# Mutating a minibinder against a RovC-like DNA-binding domain protein

The target was a Sphingomonadaceae protein containing a DNA-binding domain like that of the T6SS transcription factor RovC. The sequence used may be only one domain of it.

Target sequence: MLRVRAEPTAPDDPEALDLTRLGHQATLARDDDGREYLALSNGWHRVRLDVIEGSICASRQVRLHYQLSGFTGLEPRLRALRQLLALQRDDGFDPSLFPRLPRMAQRLEALRVSDALADGASYRDVAIALFGIRRVREEWGGRSDFLLSRVRRRVAEARRMASGEYRHLLLP

Starting binder, 63 residues: MKYGRQSFKHFKKLLKEAKSYSQLFDAFLIFYKVYKDYAKELVEEFKKILKDKYGLIIYQFNN

A model of the two together, with the target as the first chain:
């Protein structure tokens, strides 16, 4: 997590933190000790700032001072700084600056399949939702069991998600 | 296909099972984007857990 000090600054300071450009999912939290935590996210990628001194809540026009020292844990903080800089430049959440989230799209799809099965969907219904009605009409029950085999694999993944693997959505 | 009641129950449980603020916030951001039909209930659960477990009060900053 990138640690920062928030210094109050003039409204026209070009170095001021510009939360109008940092996305619609900016969330600011404050603890009982007055420390603040800013998270910027598009739902998949996150940049977190730990405000160890000063306040973004009290002053919306702040200059950030980044705390970087020593070598232990420095590389993740440098990565977080690069991520923040890309956002400030209006480059967005550049995927090359974030760890790949292994199988997240697949996990979310498995949740959709799990919900469909709980609502009484047949394997054919799942195949239609995953591959489209044209392909299912052309291939379901045909010469090859290829499509059914793919659906069975997706159903197995969905059942594992429902039985407890949904906890893998919690990131370390 | 859309997200439904069964997986939403799992997500509510995940919010309670988070071991840190970071895990809780990560889970919330994913669920908030995915479960728009449940957004109000999800936000209230998240705020309650933040306050009760971590002593955090949210000041949302929308632009």

The site had a sheet region, including target A26 to D31, Y37 and R48, and a helical region, including target L108 to D119 and Y166 to L170. Below, residues belong to the binder unless marked as the target's.

All structures and binding changes here were predicted by computation, not observed in experiments. Each design was made from, and compared with, the reference, meaning the best design up to that point.

## Design 1: V34L

V34L greatly improved the modelled interface. In the binder's second helix, valine had rested against target L108, whereas the longer leucine reached target L111 and R112, probably filling the space better. S22 also gained a hydrogen bond to target R48. This design became the reference.

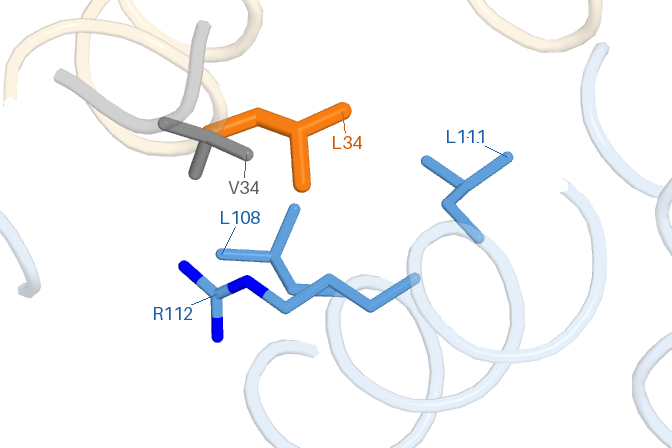
V34L with target L108, L111 and R112, showing the old side chain in gray, the new in orange and the target in blue. The close-ups each come from a single predicted structure, whose polar contacts are dashed; the text follows the consensus of the predictions, so the two can differ.

## Design 2: Y3H, Q23M, F28N, K33G

With Y3H, Q23M, F28N and K33G, predicted affinity was far lower, and the binder could not be placed reliably. F28 had contacted target T27, and K33 target G43, W44 and L108. Losing an aromatic ring and adding glycine may have destabilized the second helix.

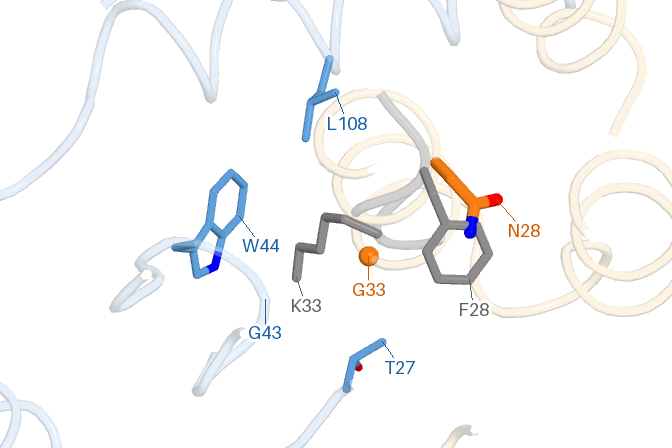
K33G and F28N overlaid on the earlier pose, with target T27, G43, W44 and L108.

## Design 3: G4K, L56Y, I57R, F61L

Computed binding went down sharply with G4K, L56Y, I57R and F61L. The binder's strand kept its backbone bond to target R30, and Y56 retained leucine's partners. In the following loop, L61 gained a backbone bond to target A26 but lost target L19. That lost hydrophobic contact was one possible cause.

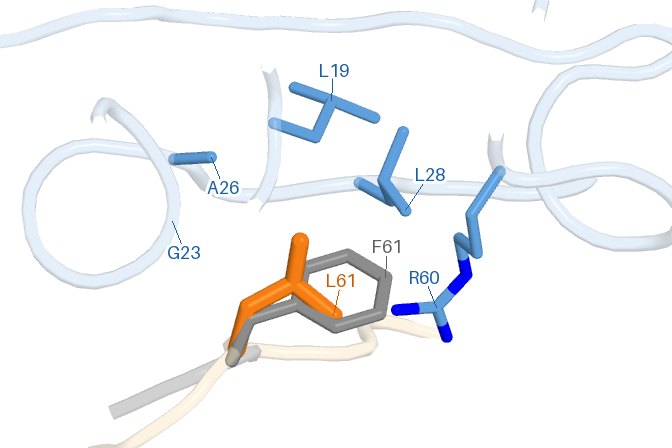
F61L with target L19, A26 and L28.

## Design 4: A39Y

A39Y left predicted affinity about the same. Neither side chain at this loop position made lasting contact with the target, so the ring apparently had little to add.

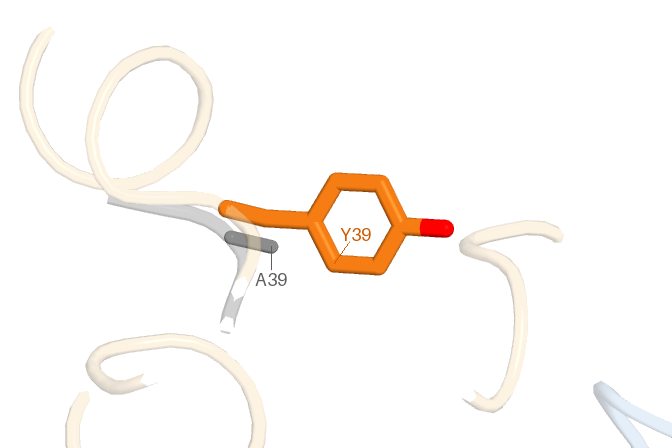
A39Y, with no target residue near enough to draw.

## Design 5: E17Y

The predicted effect of E17Y was strongly negative. Glutamate in the first helix had formed a salt bridge with target R167. Tyrosine still lay against that arginine but could not pair with its charge, and the binder shifted. The bridge probably helped position the helix.

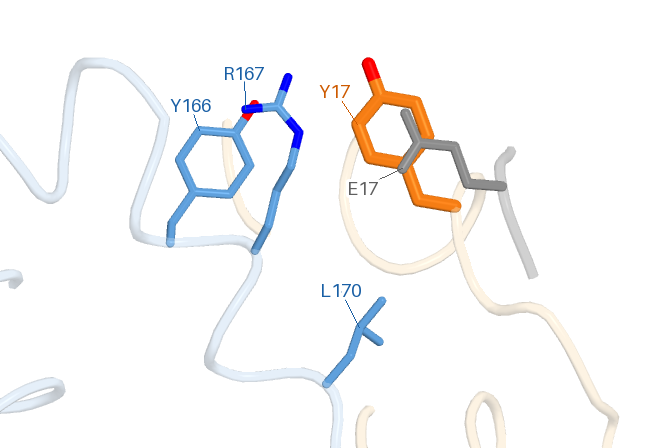
E17Y with target Y166, R167 and L170.

## Design 6: F25Y, K33P, I57L, F61Y

The modelled interface deteriorated greatly with F25Y, K33P, I57L and F61Y. Y25 added hydrogen bonds to the target backbone but lost target L38. Proline, which lacks a backbone NH, may have distorted the second helix: position 33 lost target W44 and L108, and neighboring L34 lost target L111 and R112.

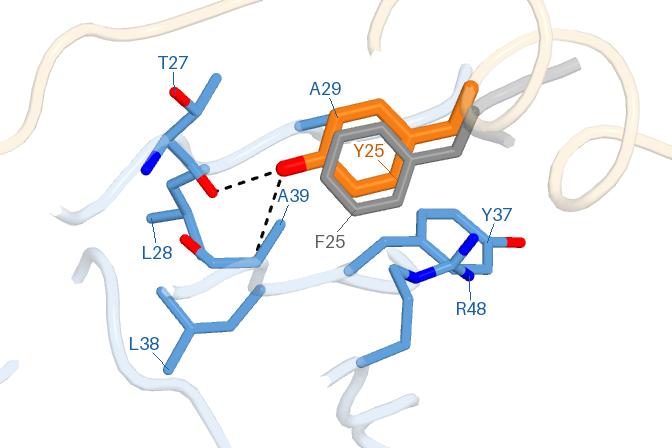
F25Y with target T27, Y37, L38 and A39.

## Design 7: H10I

H10I made little difference to computed binding. Isoleucine kept histidine's contacts with target A162 and Y166 and added target L111, a reasonable hydrophobic match. However, Q6 lost its hydrogen bond to target S114, so gains and losses may have cancelled. The reference kept histidine.

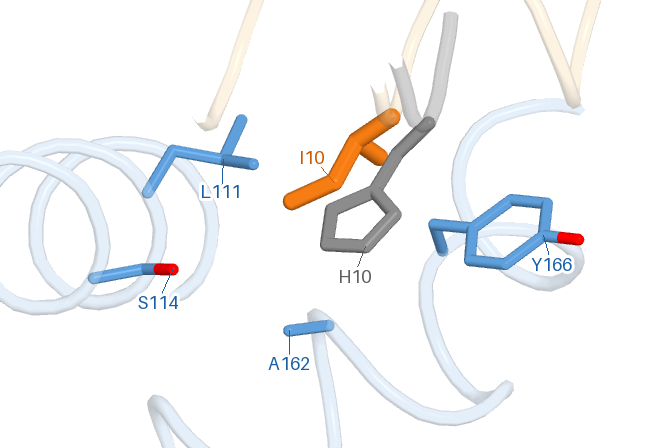
H10I with target L111, S114, A162 and Y166.

## Design 8: H10I, K33E, L34R, Q60F

Together, H10I, K33E, L34R and Q60F raised predicted affinity. I10 again reached target L111, and F60 settled against target T27, which glutamine had only grazed. E33 made less contact than lysine had, while R34 lay against target R112 despite their shared positive charge.

H10I alone had been neutral, and these mixed contacts did not reveal the source of the gain. All four mutations passed into the new reference.

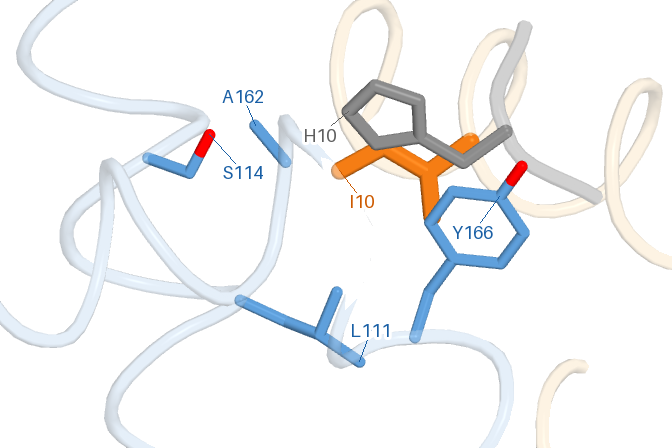
H10I in the combined design, with target L111, A162 and Y166.

## Design 9: G4R, L14M, E17Q, F25L

G4R, L14M, E17Q and F25L sent computed binding far down. M14 kept leucine's partners, but uncharged Q17 lost the salt bridge to target R167 and the hydrogen bond to target Y166. L25 covered less of the sheet, losing target T27, L28 and R48. Both losses plausibly contributed.

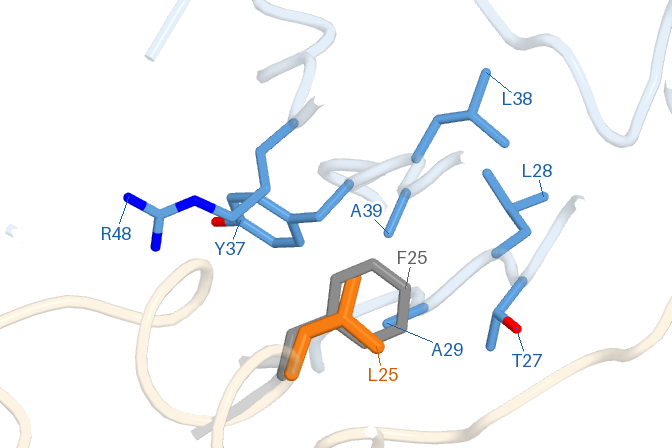
F25L with target T27, L28, Y37 and R48.

## Design 10: F61I

The predicted effect of F61I was neutral. Isoleucine lost target L19 and L28 but preserved the backbone bond to target A26. The ring thus seemed dispensable here, which argued against blaming design 3 on the loss of target L19 alone. F61 was retained.

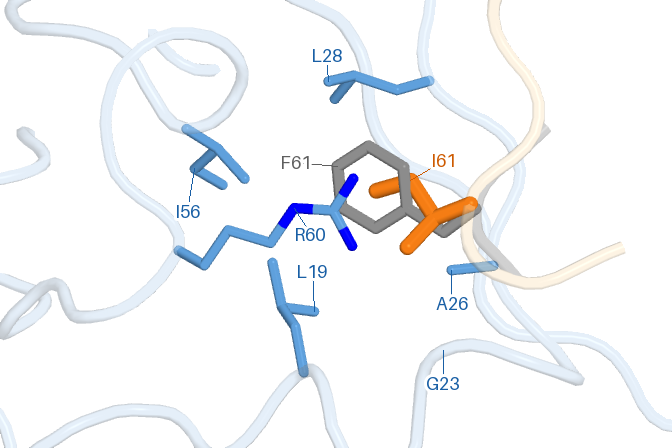
F61I with target L19, G23, A26 and L28.

## Design 11: K2Y, E17I, R34F, I57P

Predicted affinity was lower with K2Y, E17I, R34F and I57P. F34 removed the like-charge pairing and reached target L108 and L111. However, I17 lost the bridge to target R167, and P57, lacking an amide hydrogen, lost the backbone bond to target R30. These losses may have outweighed the added packing.

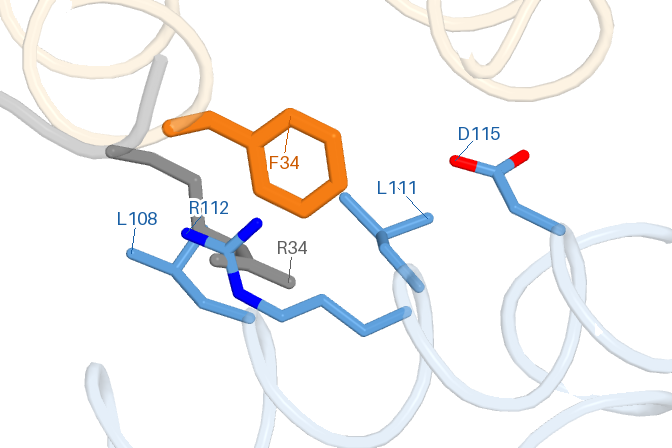
R34F with target L108, L111 and R112.

## Design 12: K53E

After K53E, computed binding was essentially unchanged. Neither residue at this third-helix position engaged the target steadily, which probably explained why reversing the charge mattered so little.

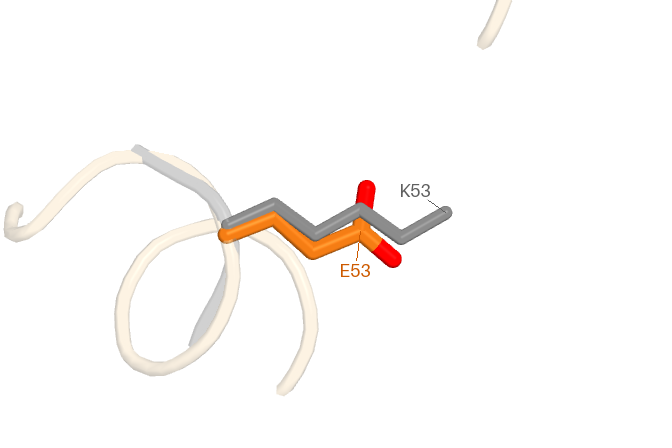
K53E, with no target residue close enough to show.

## Design 13: L14M, F25L, G55L, F61M

L14M, F25L, G55L and F61M had a strongly negative predicted effect. The binder shifted, and the backbone bonds at both ends of its strand, to target D32 and A26, disappeared. L25 again covered less of the sheet. Glycine may have allowed a turn that leucine disfavored, although G55L was never tested alone.

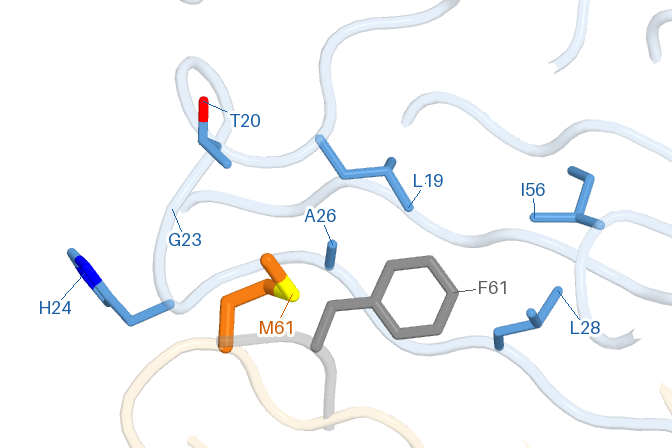
F61M with target L19, T20, A26 and L28.

## Design 14: Y3K

Predicted affinity held steady with Y3K. Both side chains only brushed target D119, and lysine formed no salt bridge with it, perhaps because this terminal loop was mobile. The mutation was not kept.

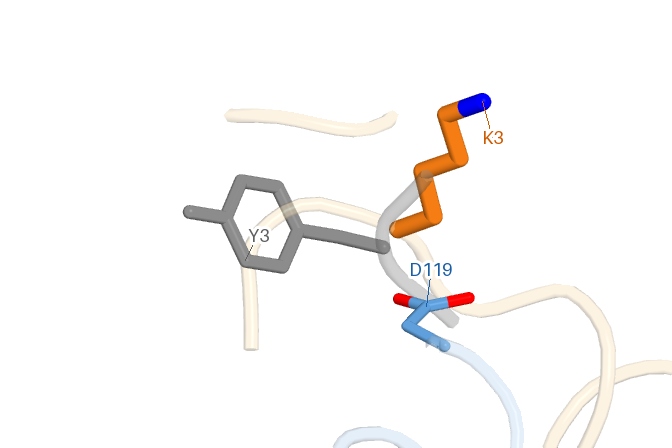
Y3K with target D119.

## Design 15: Y21K, Q23E, R34Q, I57T

The modelled interface neither improved nor deteriorated appreciably with Y21K, Q23E, R34Q and I57T. K21 still met target D31 and Y37, E23 still met target L170, and T57 kept the backbone bond to target R30. Q34 exchanged target R112 for target L108. The largely preserved contacts fitted the outcome, and the reference stood.

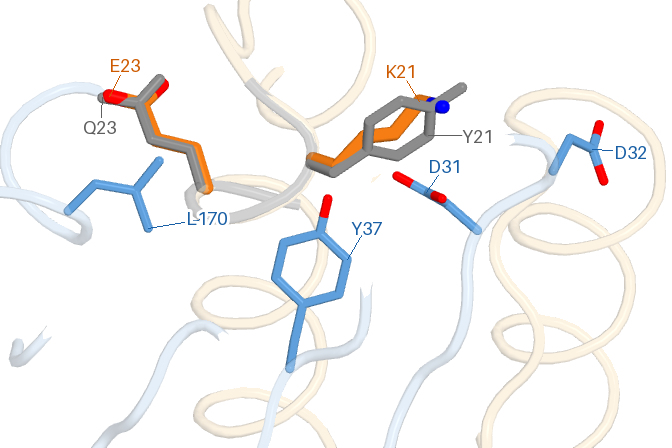
Y21K and Q23E with target D31, Y37 and L170.

## Design 16: I58N

I58N lowered computed binding greatly. Isoleucine had only skimmed the target's strand, whereas asparagine hydrogen-bonded to target T27 and the backbone of target L28. Those local gains did not explain the result. Distant F11 lost target L111 and L169, so I58 may have supported the binder's own fold.

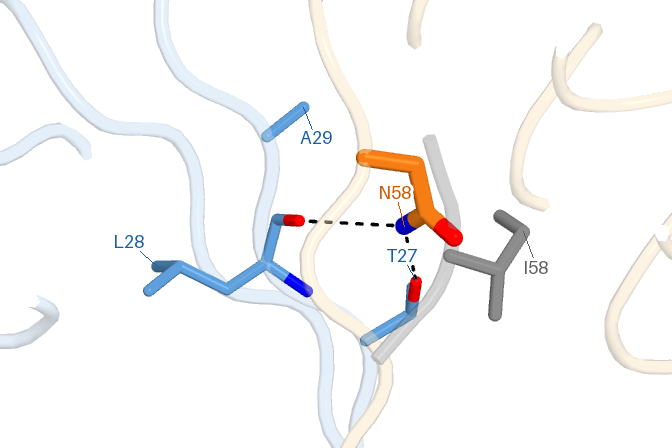
I58N with target T27, L28 and A29.

## Design 17: S7D, L29R, E33A, R34H

With S7D, L29R, E33A and R34H, the modelled interface deteriorated severely, and no dependable placement emerged. S7 had hydrogen-bonded to target D115, and L29 had lain against target T27, A39 and R46. In that arrangement, D7 would face an acid and R29 another arginine, making repulsion a plausible cause.

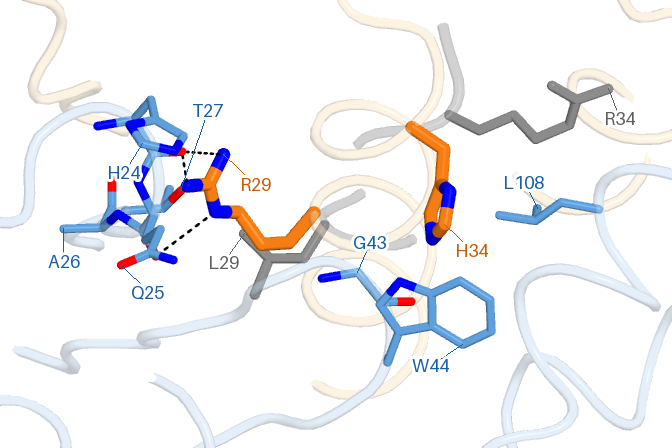
L29R and R34H with target T27, G43, W44 and L108.

## Design 18: K2E, I10E, F25Y, L29F

Predicted affinity was much lower after K2E, I10E, F25Y and L29F. E10 hydrogen-bonded to target Y166 but lost target L111 and A162. Y25 lost target L28 and L38, and F29 lost target T27 and A39. New salt bridges elsewhere apparently could not make up for the lost packing.

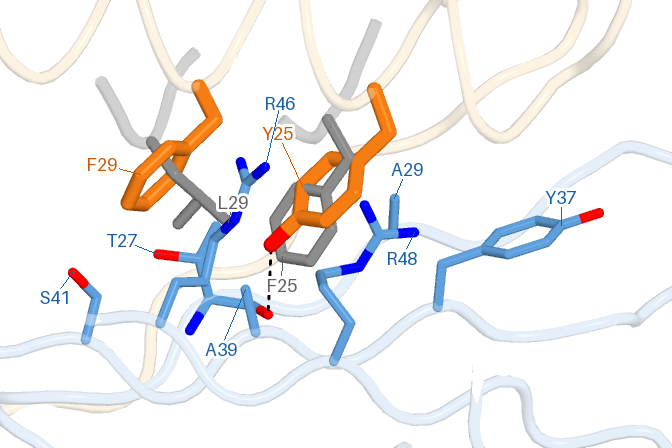
F25Y and L29F with target T27, A39, S41 and R46.

## Design 19: K2F, I30V, L56Q, Y59V

K2F, I30V, L56Q and Y59V brought computed binding down steeply. Polar Q56 gave up leucine's contacts with target A29, D31 and Y37, and V59 lost the backbone bond to target L28. Since V30 still touched target L169 and position 2 had been peripheral, a loosened strand seemed the likeliest explanation.

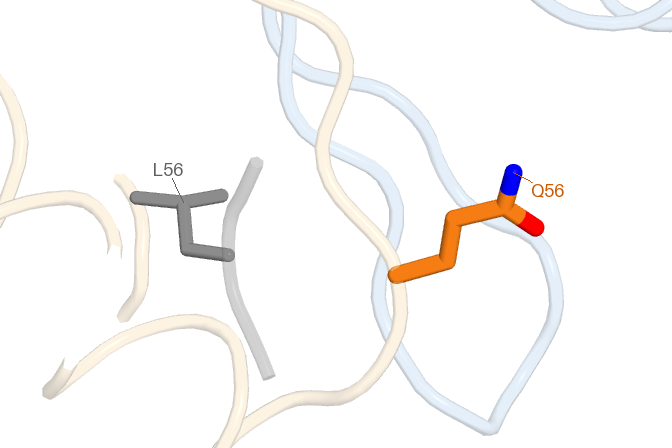
L56Q with the old binder overlaid on the new pose and no target residue near enough to draw.

## The best design

Design 8 was the best overall, with far higher predicted affinity than the starting binder. Its net mutations were H10I, K33E, V34R and Q60F.

Final sequence: MKYGRQSFKIFKKLLKEAKSYSQLFDAFLIFYERYKDYAKELVEEFKKILKDKYGLIIYFFNN

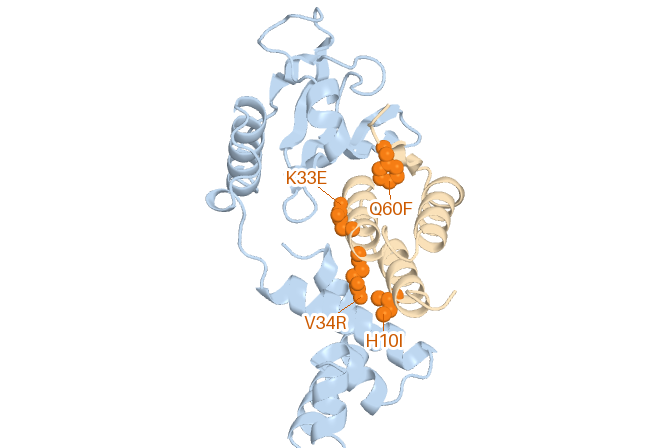
The final complex, with the target in pale blue, the binder in pale orange and the mutated side chains as orange spheres.

## What this target wants from a binder

On the target's helices, the predictions favored glutamate at position 17 opposite target R167, a preference supported by a single mutation. The best design also placed small, polar S7 beside target D115, and hydrophobic I10, F11 and L14 on the patch around target L111, Y166 and L169. At position 34, leucine was strongly favored over valine, while arginine and glutamine were accommodated in combinations.

On the target's sheet, the predictions favored phenylalanine at 25, leucine at 29 and 56, and backbone pairing from G55, I57, Y59 and F61 to target D32, R30, L28 and A26. This evidence came mostly from combined mutations and was less certain. Hydrophobic I58 mattered despite little direct contact, whereas positions 3, 39, 53 and 61 each tolerated a substitution.

The predictions argued against removing the charge at 17 or placing a polar residue at 58. More tentatively, they disfavored leucine or tyrosine at 25, glycine or proline within the second helix, proline in the paired strand, acids at 7 or 10, and arginine at 29.